# Antibody Fv variants against a HicA family toxin

The starting design was an antibody Fv modelled against a HicA family toxin of a type II toxin-antitoxin system, with its CDRs gathered around a target loop and the neighboring strands.

Target: MSKLTIISSKEMVAILKRLGFDEIRQTGSHKFFSRQDGRNTVLPMHSKDLKRGLIKAILKDIGISDEEYEIMRKD

Starting design: VH: QVQLVQSGAEVKKPGSSVKVSCKASGGSFSKSAIHWVRQAPGQGLEYLGYINVNVGRTNYNEKFKGRVTITADKSTSTAYMELSSLRSEDTAVYYCARREHIRGGYSSFYWGQGTMVTVSS VL: DVVMTQSPLSLPVTLGQPASISCRSSQSLLLGDGYNYLYWFQQRPGQSPRRLIYKASNRDSGVPDRFSGSGSGTDFTLKISRVEAEDVGVYYCMQALHNPSTFGQGTKLEIK

In silico complex, binder last:
């Protein structure tokens, strides 16, 4: 797993929802997501290709490994 | 060491409001959610709501019909629960509880000591 | 709101014998991440609640291994393999998937 597979904003939203994150608000082109366990993250909308650095930051925020991400994105 | 220390017992008249504080120490307050639960004498636990501290997201049990407000102050690591238009049936011990995601499927869950609120005329 | 139903509500047990508490949820607690968002709490007399089990089957830190949780979806069980005097108290299940979170009615465990 040397490089994370790039996905769209829509695909990342699907992962966040499957992990139980609620969309809480949108400020400009960014949507905020949170959970009742204290986790939160922010996602730029309408990107066809999310940058790998952003994907990594989101994975850190939501507490899943690169390996778990690669499994989940295939749904 | 995560600890939650709540404000002291209160005696209130019907129609007034109460604001209970919950000061956290240890861990990262901004990464946590603070939950509020009450327990009337001799009764079970009843959920009030929570705040996700970092983003300020709240969610309330609709049973309280807008009487509950939950806030957090990051600078003092303190959460608050305010219950307005108090009734005698609001007499209970009010607990705060702290959740913080740590790793994998594990989140911490720690309770405060409880705050007795007595509502009587 | 998701209704959590515990059975029994009163559980007298002889010291050293097993105990079992059932919790049923009106909606599934299984999320797409593979976890059941079901928690068990113990409240000893005069104390704040303490979490015993998280995500249906995982023992919290410092909880004796005589406590175990099982179940998935809507049906869950807390078991104590050998009840000790310190286990006296009220046990609550709680769901934390659907808003608002909701508790079962509680099961009062007593030594007979």
């Amino acid at each position: 797993m040397s490089k994370l597979t790039i996905i769209s904003s829509k695909e990342m939203v699907a992962i966040l929802k499957r992990l139980g994150f609620d969309e809480i608000r949108q400020t400009g082109s960014h949507k905020f997501f949170s959970r009742q366990d204290g986790r939160n993250t922010v996602l730029p909308m309408h990107s066809k290709d999310l940058k790998r650095g952003l994907i990594k930051a989101i994975l850190k925020d939501i507490g899943i490994s690169d390996e778990e991400y690669e499994i989940m994105r295939k749904d | 060491q995560v600890q939650l220390v709540q404000s002291g017992a209160e005696v209130k008249k019907p129609g007034s409001s109460v604001k209970v504080s919950c000061k956290a120490s240890g861990g990262s307050f901004s990464k946590s959610a603070i939950h509020w639960v009450r327990q009337a004498p001799g009764q079970g636990l009843e959920y009030l709501g929570y705040i996700n501290v970092n983003v300020g997201r709240t969610n309330y049990n609709e049973k309280f019909k807008g009487r509950v407000t939950i806030t957090a102050d990051k600078s003092t690591s303190t959460a608050y629960m305010e219950l307005s238009s108090l009734r005698s049936e609001d007499t209970a011990v009010y607990y705060c509880a702290r959740r913080e995601h740590i790793r994998g499927g594990y989140s911490s869950f720690y309770w405060g000591q409880g705050t007795m609120v007595t509502v009587s005329s | 709101d998701v209704v959590m139903t515990q059975s029994p509500l009163s559980l007298p047990v002889t010291l050293g014998q097993p105990a079992s508490i059932s919790c049923r949820s009106s909606q599934s607690l299984l999320l797409g991440d593979g976890y059941n968002y079901l928690y068990w709490f113990q409240q000893r007399p005069g104390q704040s609640p303490r979490r015993l089990i998280y995500k249906a089957s995982n023992r919290d830190s410092g909880v004796p291994d005589r406590f175990s949780g099982s179940g998935s979806g809507t049906d869950f069980t807390l078991k104590i393999s050998r009840v000790e005097a310190e286990d006296v108290g009220v046990y609550y299940c709680m769901q934390a998937l659907h808003n608002p979170s909701t508790f079962g009615q509680g099961t009062k465990l007593e030594i007979k």

With each chain numbered sequentially, target loop residues Gln36 and Asp37 lay at the center of the site. CDR-H2 covered the strands at target Ile24 and Asn40, while CDR-L1 met a helix end at target Arg18 and Leu19. All structures and binding effects described here were computed, not measured.

(1) Tyrosine in place of VL Leu31, in CDR-L1, was predicted to weaken binding greatly. The leucine had rested against target Leu19 and Gly20. The variant could not be placed reliably, so crowding by the larger ring is only a possible explanation.

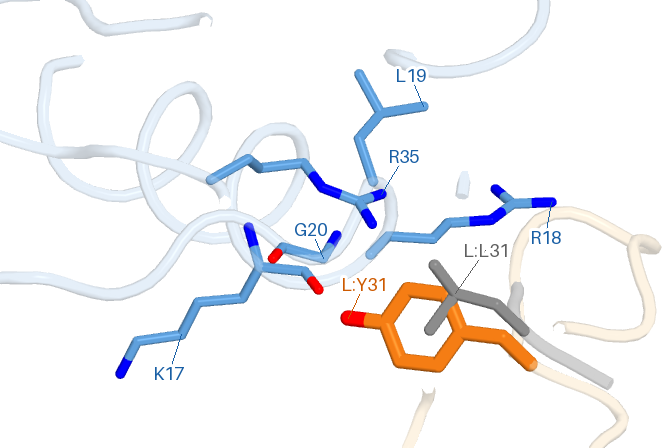
Tyrosine (orange) in place of VL Leu31 (gray), overlaid on the earlier pose, with target Arg18, Leu19 and Gly20 (blue). Here and below, any dashes link polar atoms that lie close in one sampled model; some don't hold up in repeat predictions, and the text doesn't count them.

(2) Proline in place of VH Asn54 (CDR-H2), with serine in place of VL Ala96 (CDR-L3), was computed to be highly unfavorable. The asparagine had hydrogen-bonded to target Asn40, which a proline side chain cannot do, while the alanine had only grazed target Arg35 and Gln36. No dependable pose emerged, and neither mutation was isolated.

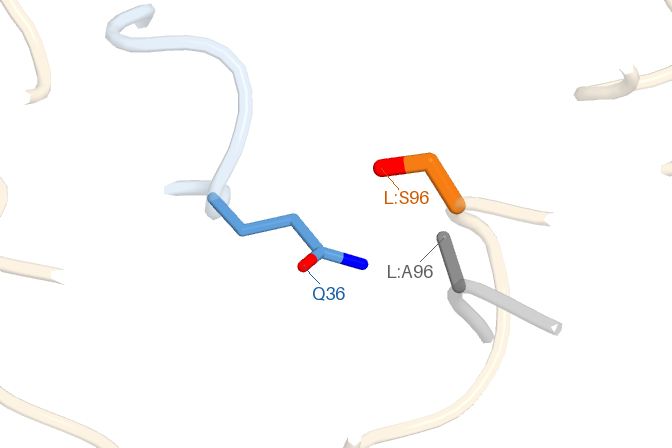
Serine in place of VL Ala96, with target Gln36.

(3) Glutamate in place of VH His101, in CDR-H3, had a large negative predicted effect. The histidine had lain against target Arg39 and shared a backbone hydrogen bond with target Asp37. Repulsion from that aspartate is plausible, although the variant's pose was uncertain.

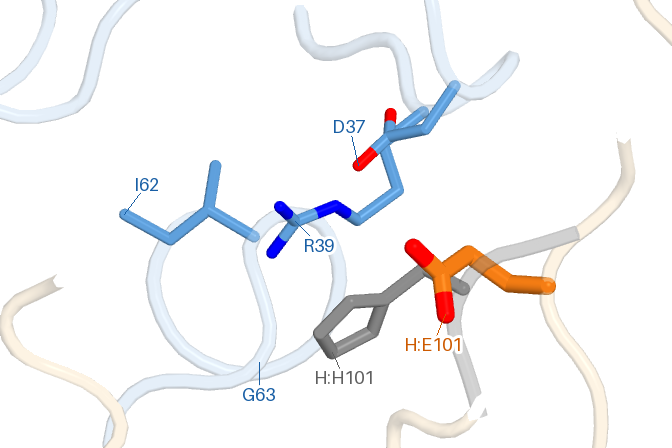
Glutamate in place of VH His101, with target Asp37 and Arg39.

(4) A variant with serine in place of VH Arg99 and tyrosine in place of VH His101, both in CDR-H3, was inferior by the score. The arginine had hydrogen-bonded to target Gln36 and touched target Asp37, contacts probably beyond serine's reach. The new contacts were unresolved, as was each mutation's share.

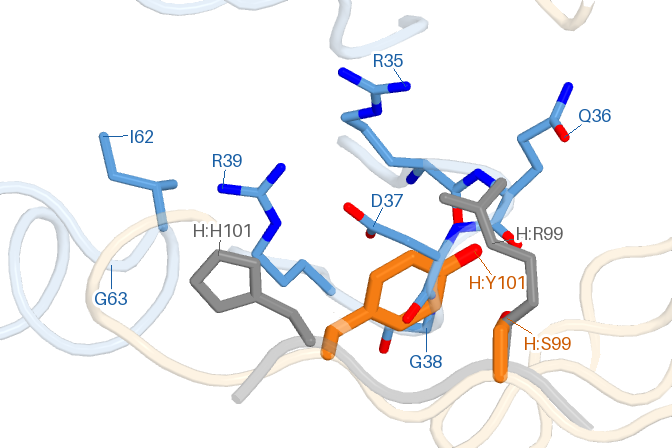
Serine and tyrosine in place of VH Arg99 and His101, overlaid on the earlier pose, with target Gln36, Asp37 and Arg39.

(5) Tyrosine in place of VH Arg57, in CDR-H2, was predicted to strengthen binding greatly, giving the best design so far. Both residues packed against target Ile24. An aromatic ring probably suits this hydrophobic strand residue better than a flexible, charged side chain does.

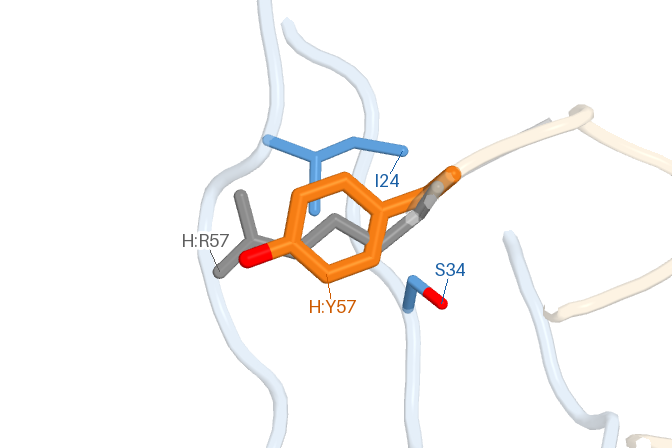
Tyrosine in place of VH Arg57, with target Ile24 and Ser34.

(6) With tyrosine in place of VH Lys31, in CDR-H1, the variant scored as inferior to the best design so far. Old and new residues alike only skimmed target Asp37 and Gly38, so the contacts did not explain the loss.

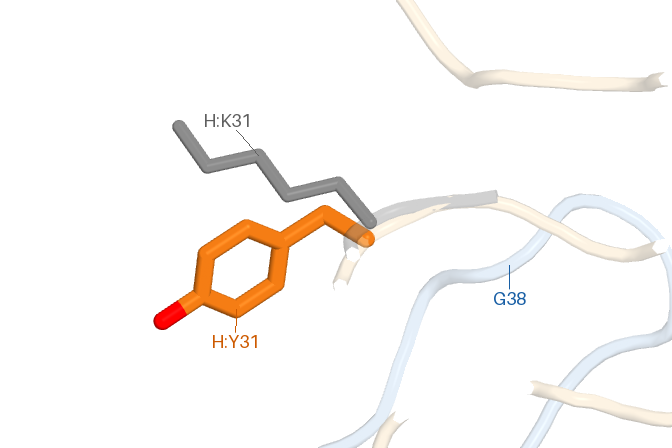
Tyrosine in place of VH Lys31, with target Gly38.

(7) Alanine in place of VL Gly32, in CDR-L1, was about neutral by the score and was not kept. A backbone hydrogen bond to target Arg18 gave way to packing against the same residue, apparently an even exchange.

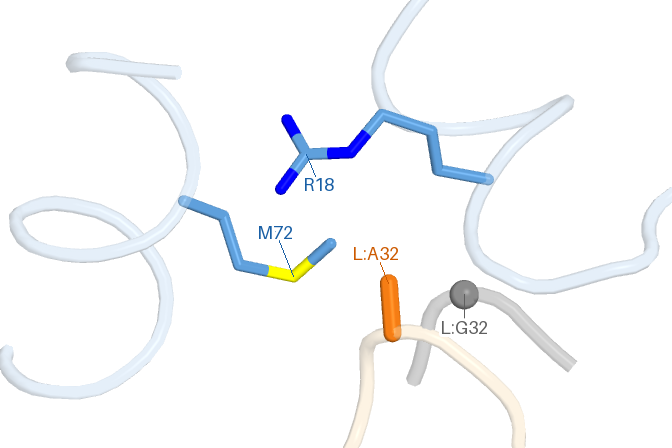
Alanine in place of VL Gly32, with target Arg18 and Met72.

(8) Glycine in place of VH Ala33, in CDR-H1, was computed to be strongly unfavorable. Alanine had sat against target Asp37, whereas glycine scarcely reached the loop. Removing the methyl group may have left a gap and loosened the backbone.

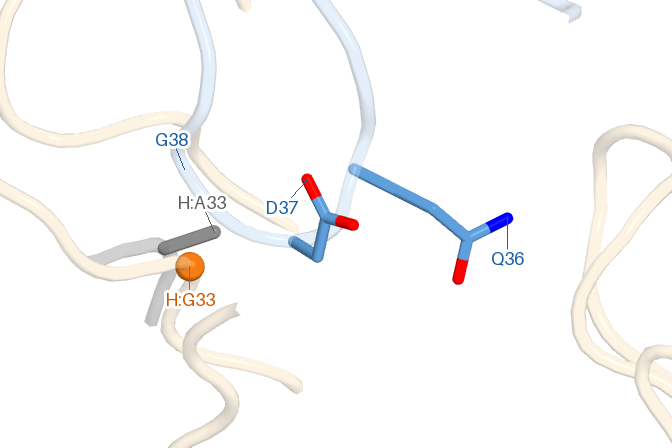
Glycine in place of VH Ala33, with target Gln36, Asp37 and Gly38.

(9) The predicted effect of threonine in place of VH Lys31 was negative. Contact with target Asp37 and Gly38 remained marginal, offering no clear cause. Elsewhere, VH Arg99 came near the similarly charged target Arg35.

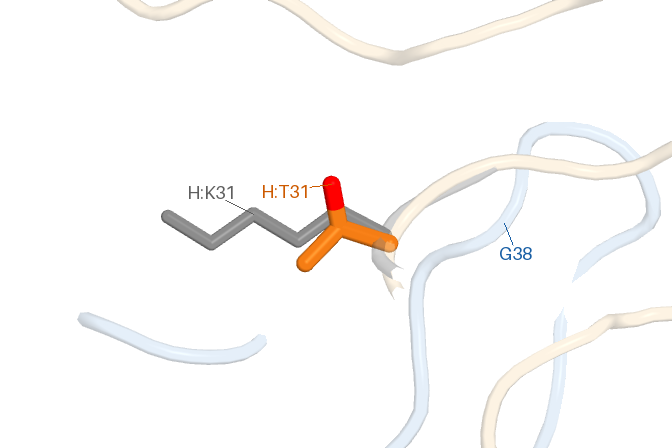
Threonine in place of VH Lys31, with target Gly38.

(10) Aspartate in place of VL Gly32 left predicted binding essentially unchanged and was not adopted. It replaced the backbone hydrogen bond to target Arg18 with packing and a salt bridge. The cost of stripping water from the charges may have offset their attraction.

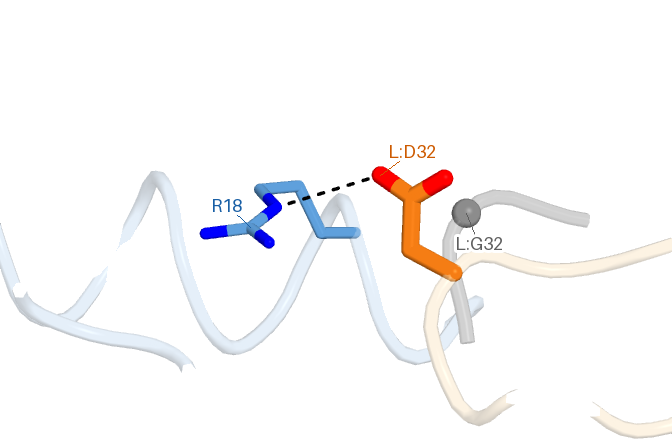
Aspartate in place of VL Gly32, with target Arg18.

(11) Tryptophan in place of both VL Leu31 and VL Gly32 was far inferior by the score. VL Trp31 hydrogen-bonded to the backbone of target Arg18 but lacked leucine's packing on target Leu19 and Gly20, while VL Trp32 leaned on that arginine. Despite new contacts elsewhere, two bulky rings may have fitted the helix end poorly.

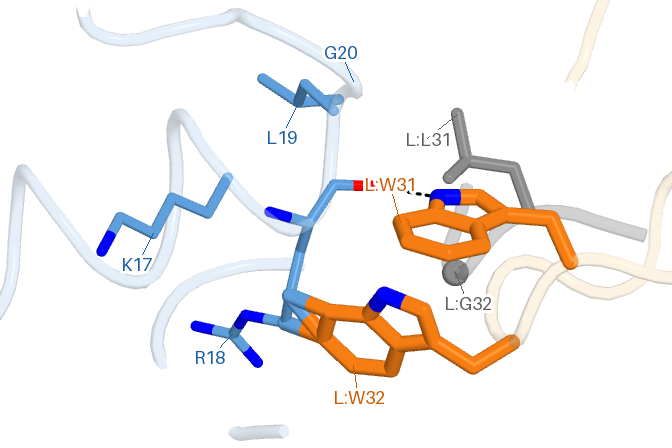
Tryptophans in place of VL Leu31 and Gly32, with target Arg18, Leu19 and Gly20.

(12) Phenylalanine in place of VH Tyr57, with glutamate in place of VL Asp33 (CDR-L1), was predicted to weaken binding. The ring stayed on target Ile24 and also reached target Ser34. The aspartate had made little contact, but the longer glutamate met target Glu68, suggesting repulsion. VH Ala33 and VL Leu31 also lost packing on target Asp37 and Gly20, respectively. Neither mutation was tested alone.

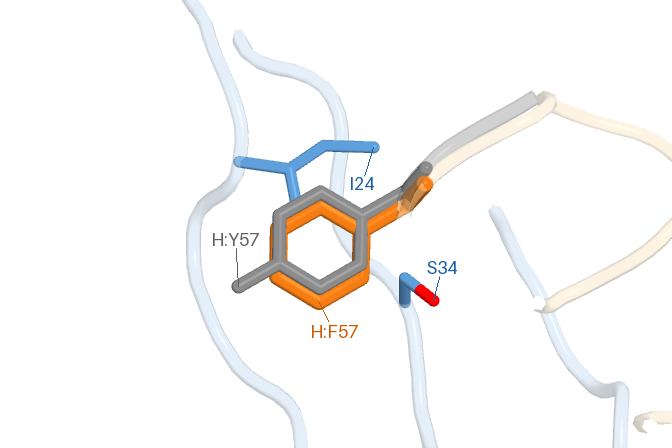
Phenylalanine in place of VH Tyr57, with target Ile24 and Ser34.

(13) Tyrosine in place of VH His101, with glutamate in place of VH Ser107 (CDR-H3), was computed to be favorable, and both were carried forward. Tyrosine retained histidine's contacts, adding packing on target Asp37 and a hydrogen bond to the backbone of target Gly63. VH Arg99 gained packing on target Gln36. These gains may have outweighed two like-charge approaches: VH Arg99 to target Arg35, and the glutamate to target Asp37, which serine had merely brushed. The mutations' contributions could not be separated.

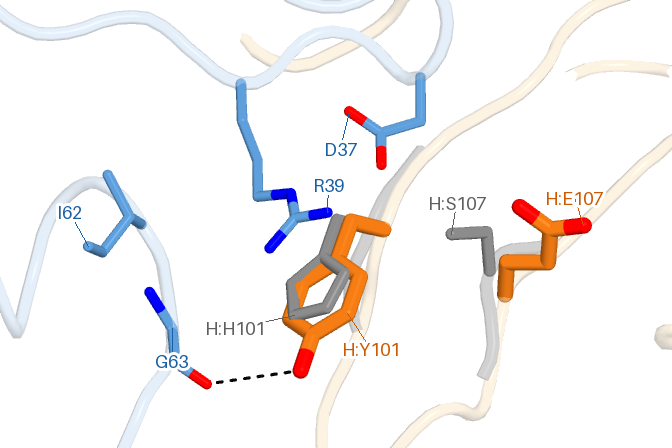
Tyrosine and glutamate in place of VH His101 and Ser107, with target Asp37, Arg39 and Gly63.

(14) Alanine in place of VL Gly32, with leucine in place of VL Ala96, had a positive predicted effect, and both joined the best design so far. The new alanine traded backbone hydrogen bonds for packing on target Arg18. Leucine, like its predecessor, hardly contacted target Arg35 and Gln36. The neutral result of variant 7, on an earlier background, points tentatively to leucine or the combination, but the contacts did not explain the gain.

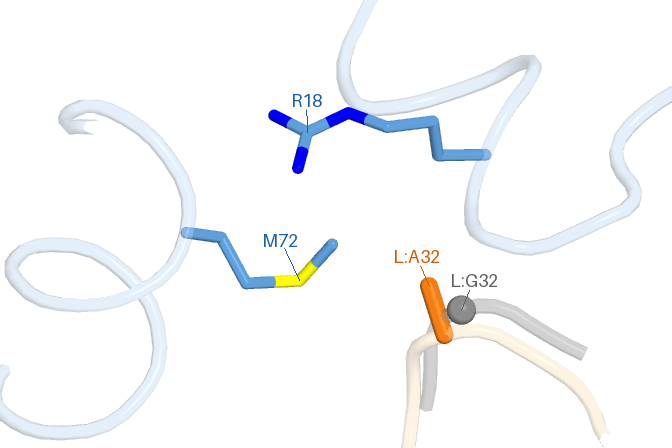
Alanine in place of VL Gly32, with target Arg18 and Met72.

(15) Serine in place of VL Leu31, with leucine in place of VL Tyr37 (CDR-L1), was computed to be unfavorable. The small polar serine gave up packing on target Leu19 and Gly20, a plausible but unisolated cause. The tyrosine, initially hydrogen-bonded to target Arg35, by then only grazed it, as did its replacement. Elsewhere, several contacts formed, while VH Asn54 lost packing on target Asn40.

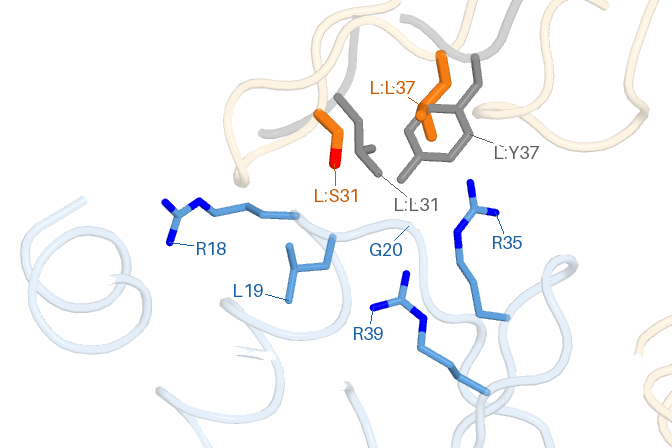
Serine and leucine in place of VL Leu31 and Tyr37, with target Leu19, Gly20 and Arg35.

Variant 14 was the best overall, far superior to the start by the score, with a confidently predicted interface. Its mutations gave VH Tyr57, Tyr101 and Glu107, and VL Ala32 and Leu96.

Final design: VH: QVQLVQSGAEVKKPGSSVKVSCKASGGSFSKSAIHWVRQAPGQGLEYLGYINVNVGYTNYNEKFKGRVTITADKSTSTAYMELSSLRSEDTAVYYCARREYIRGGYESFYWGQGTMVTVSS VL: DVVMTQSPLSLPVTLGQPASISCRSSQSLLLADGYNYLYWFQQRPGQSPRRLIYKASNRDSGVPDRFSGSGSGTDFTLKISRVEAEDVGVYYCMQLLHNPSTFGQGTKLEIK

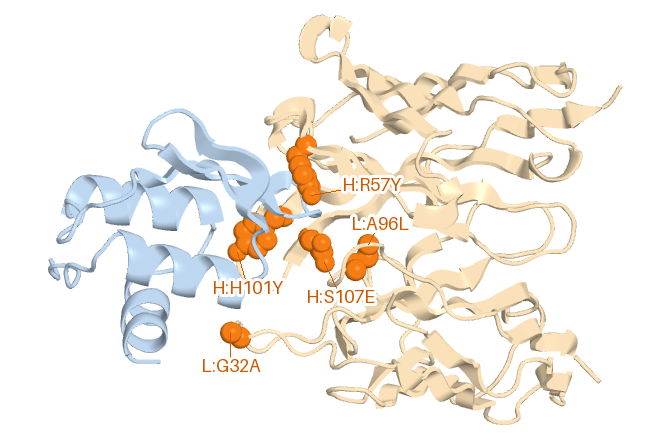
The final complex, with the target pale blue, the binder pale orange and side chains differing from the start as orange spheres.

The predictions favor a binder that surrounds target Gln36 and Asp37 with hydrogen bonds and close packing. VH His35 and Arg99 and VL Asn99 and Ser101 supplied polar partners, while VH Ala33 and Tyr50 supplied a methyl group and a ring. VH Asn52 and Asn54 hydrogen-bonded to the adjoining strands. The predictions also favor tyrosine at VH 57 over target Ile24 and leucine at VL 31 against the helix end. Tyrosine at VH 101 and leucine at VL 96 were favored only within pairs, the former with VH Arg99 intact. VL 32 tolerated alanine or aspartate, and lysine remained preferable at VH 31. By the same computations, the changes to avoid are glycine at VH 33, glutamate at VH 101 and bulky aromatics at VL 31. Paired mutations cast less certain doubt on proline at VH 54, serine at VH 99 or VL 31, and glutamate at VL 33.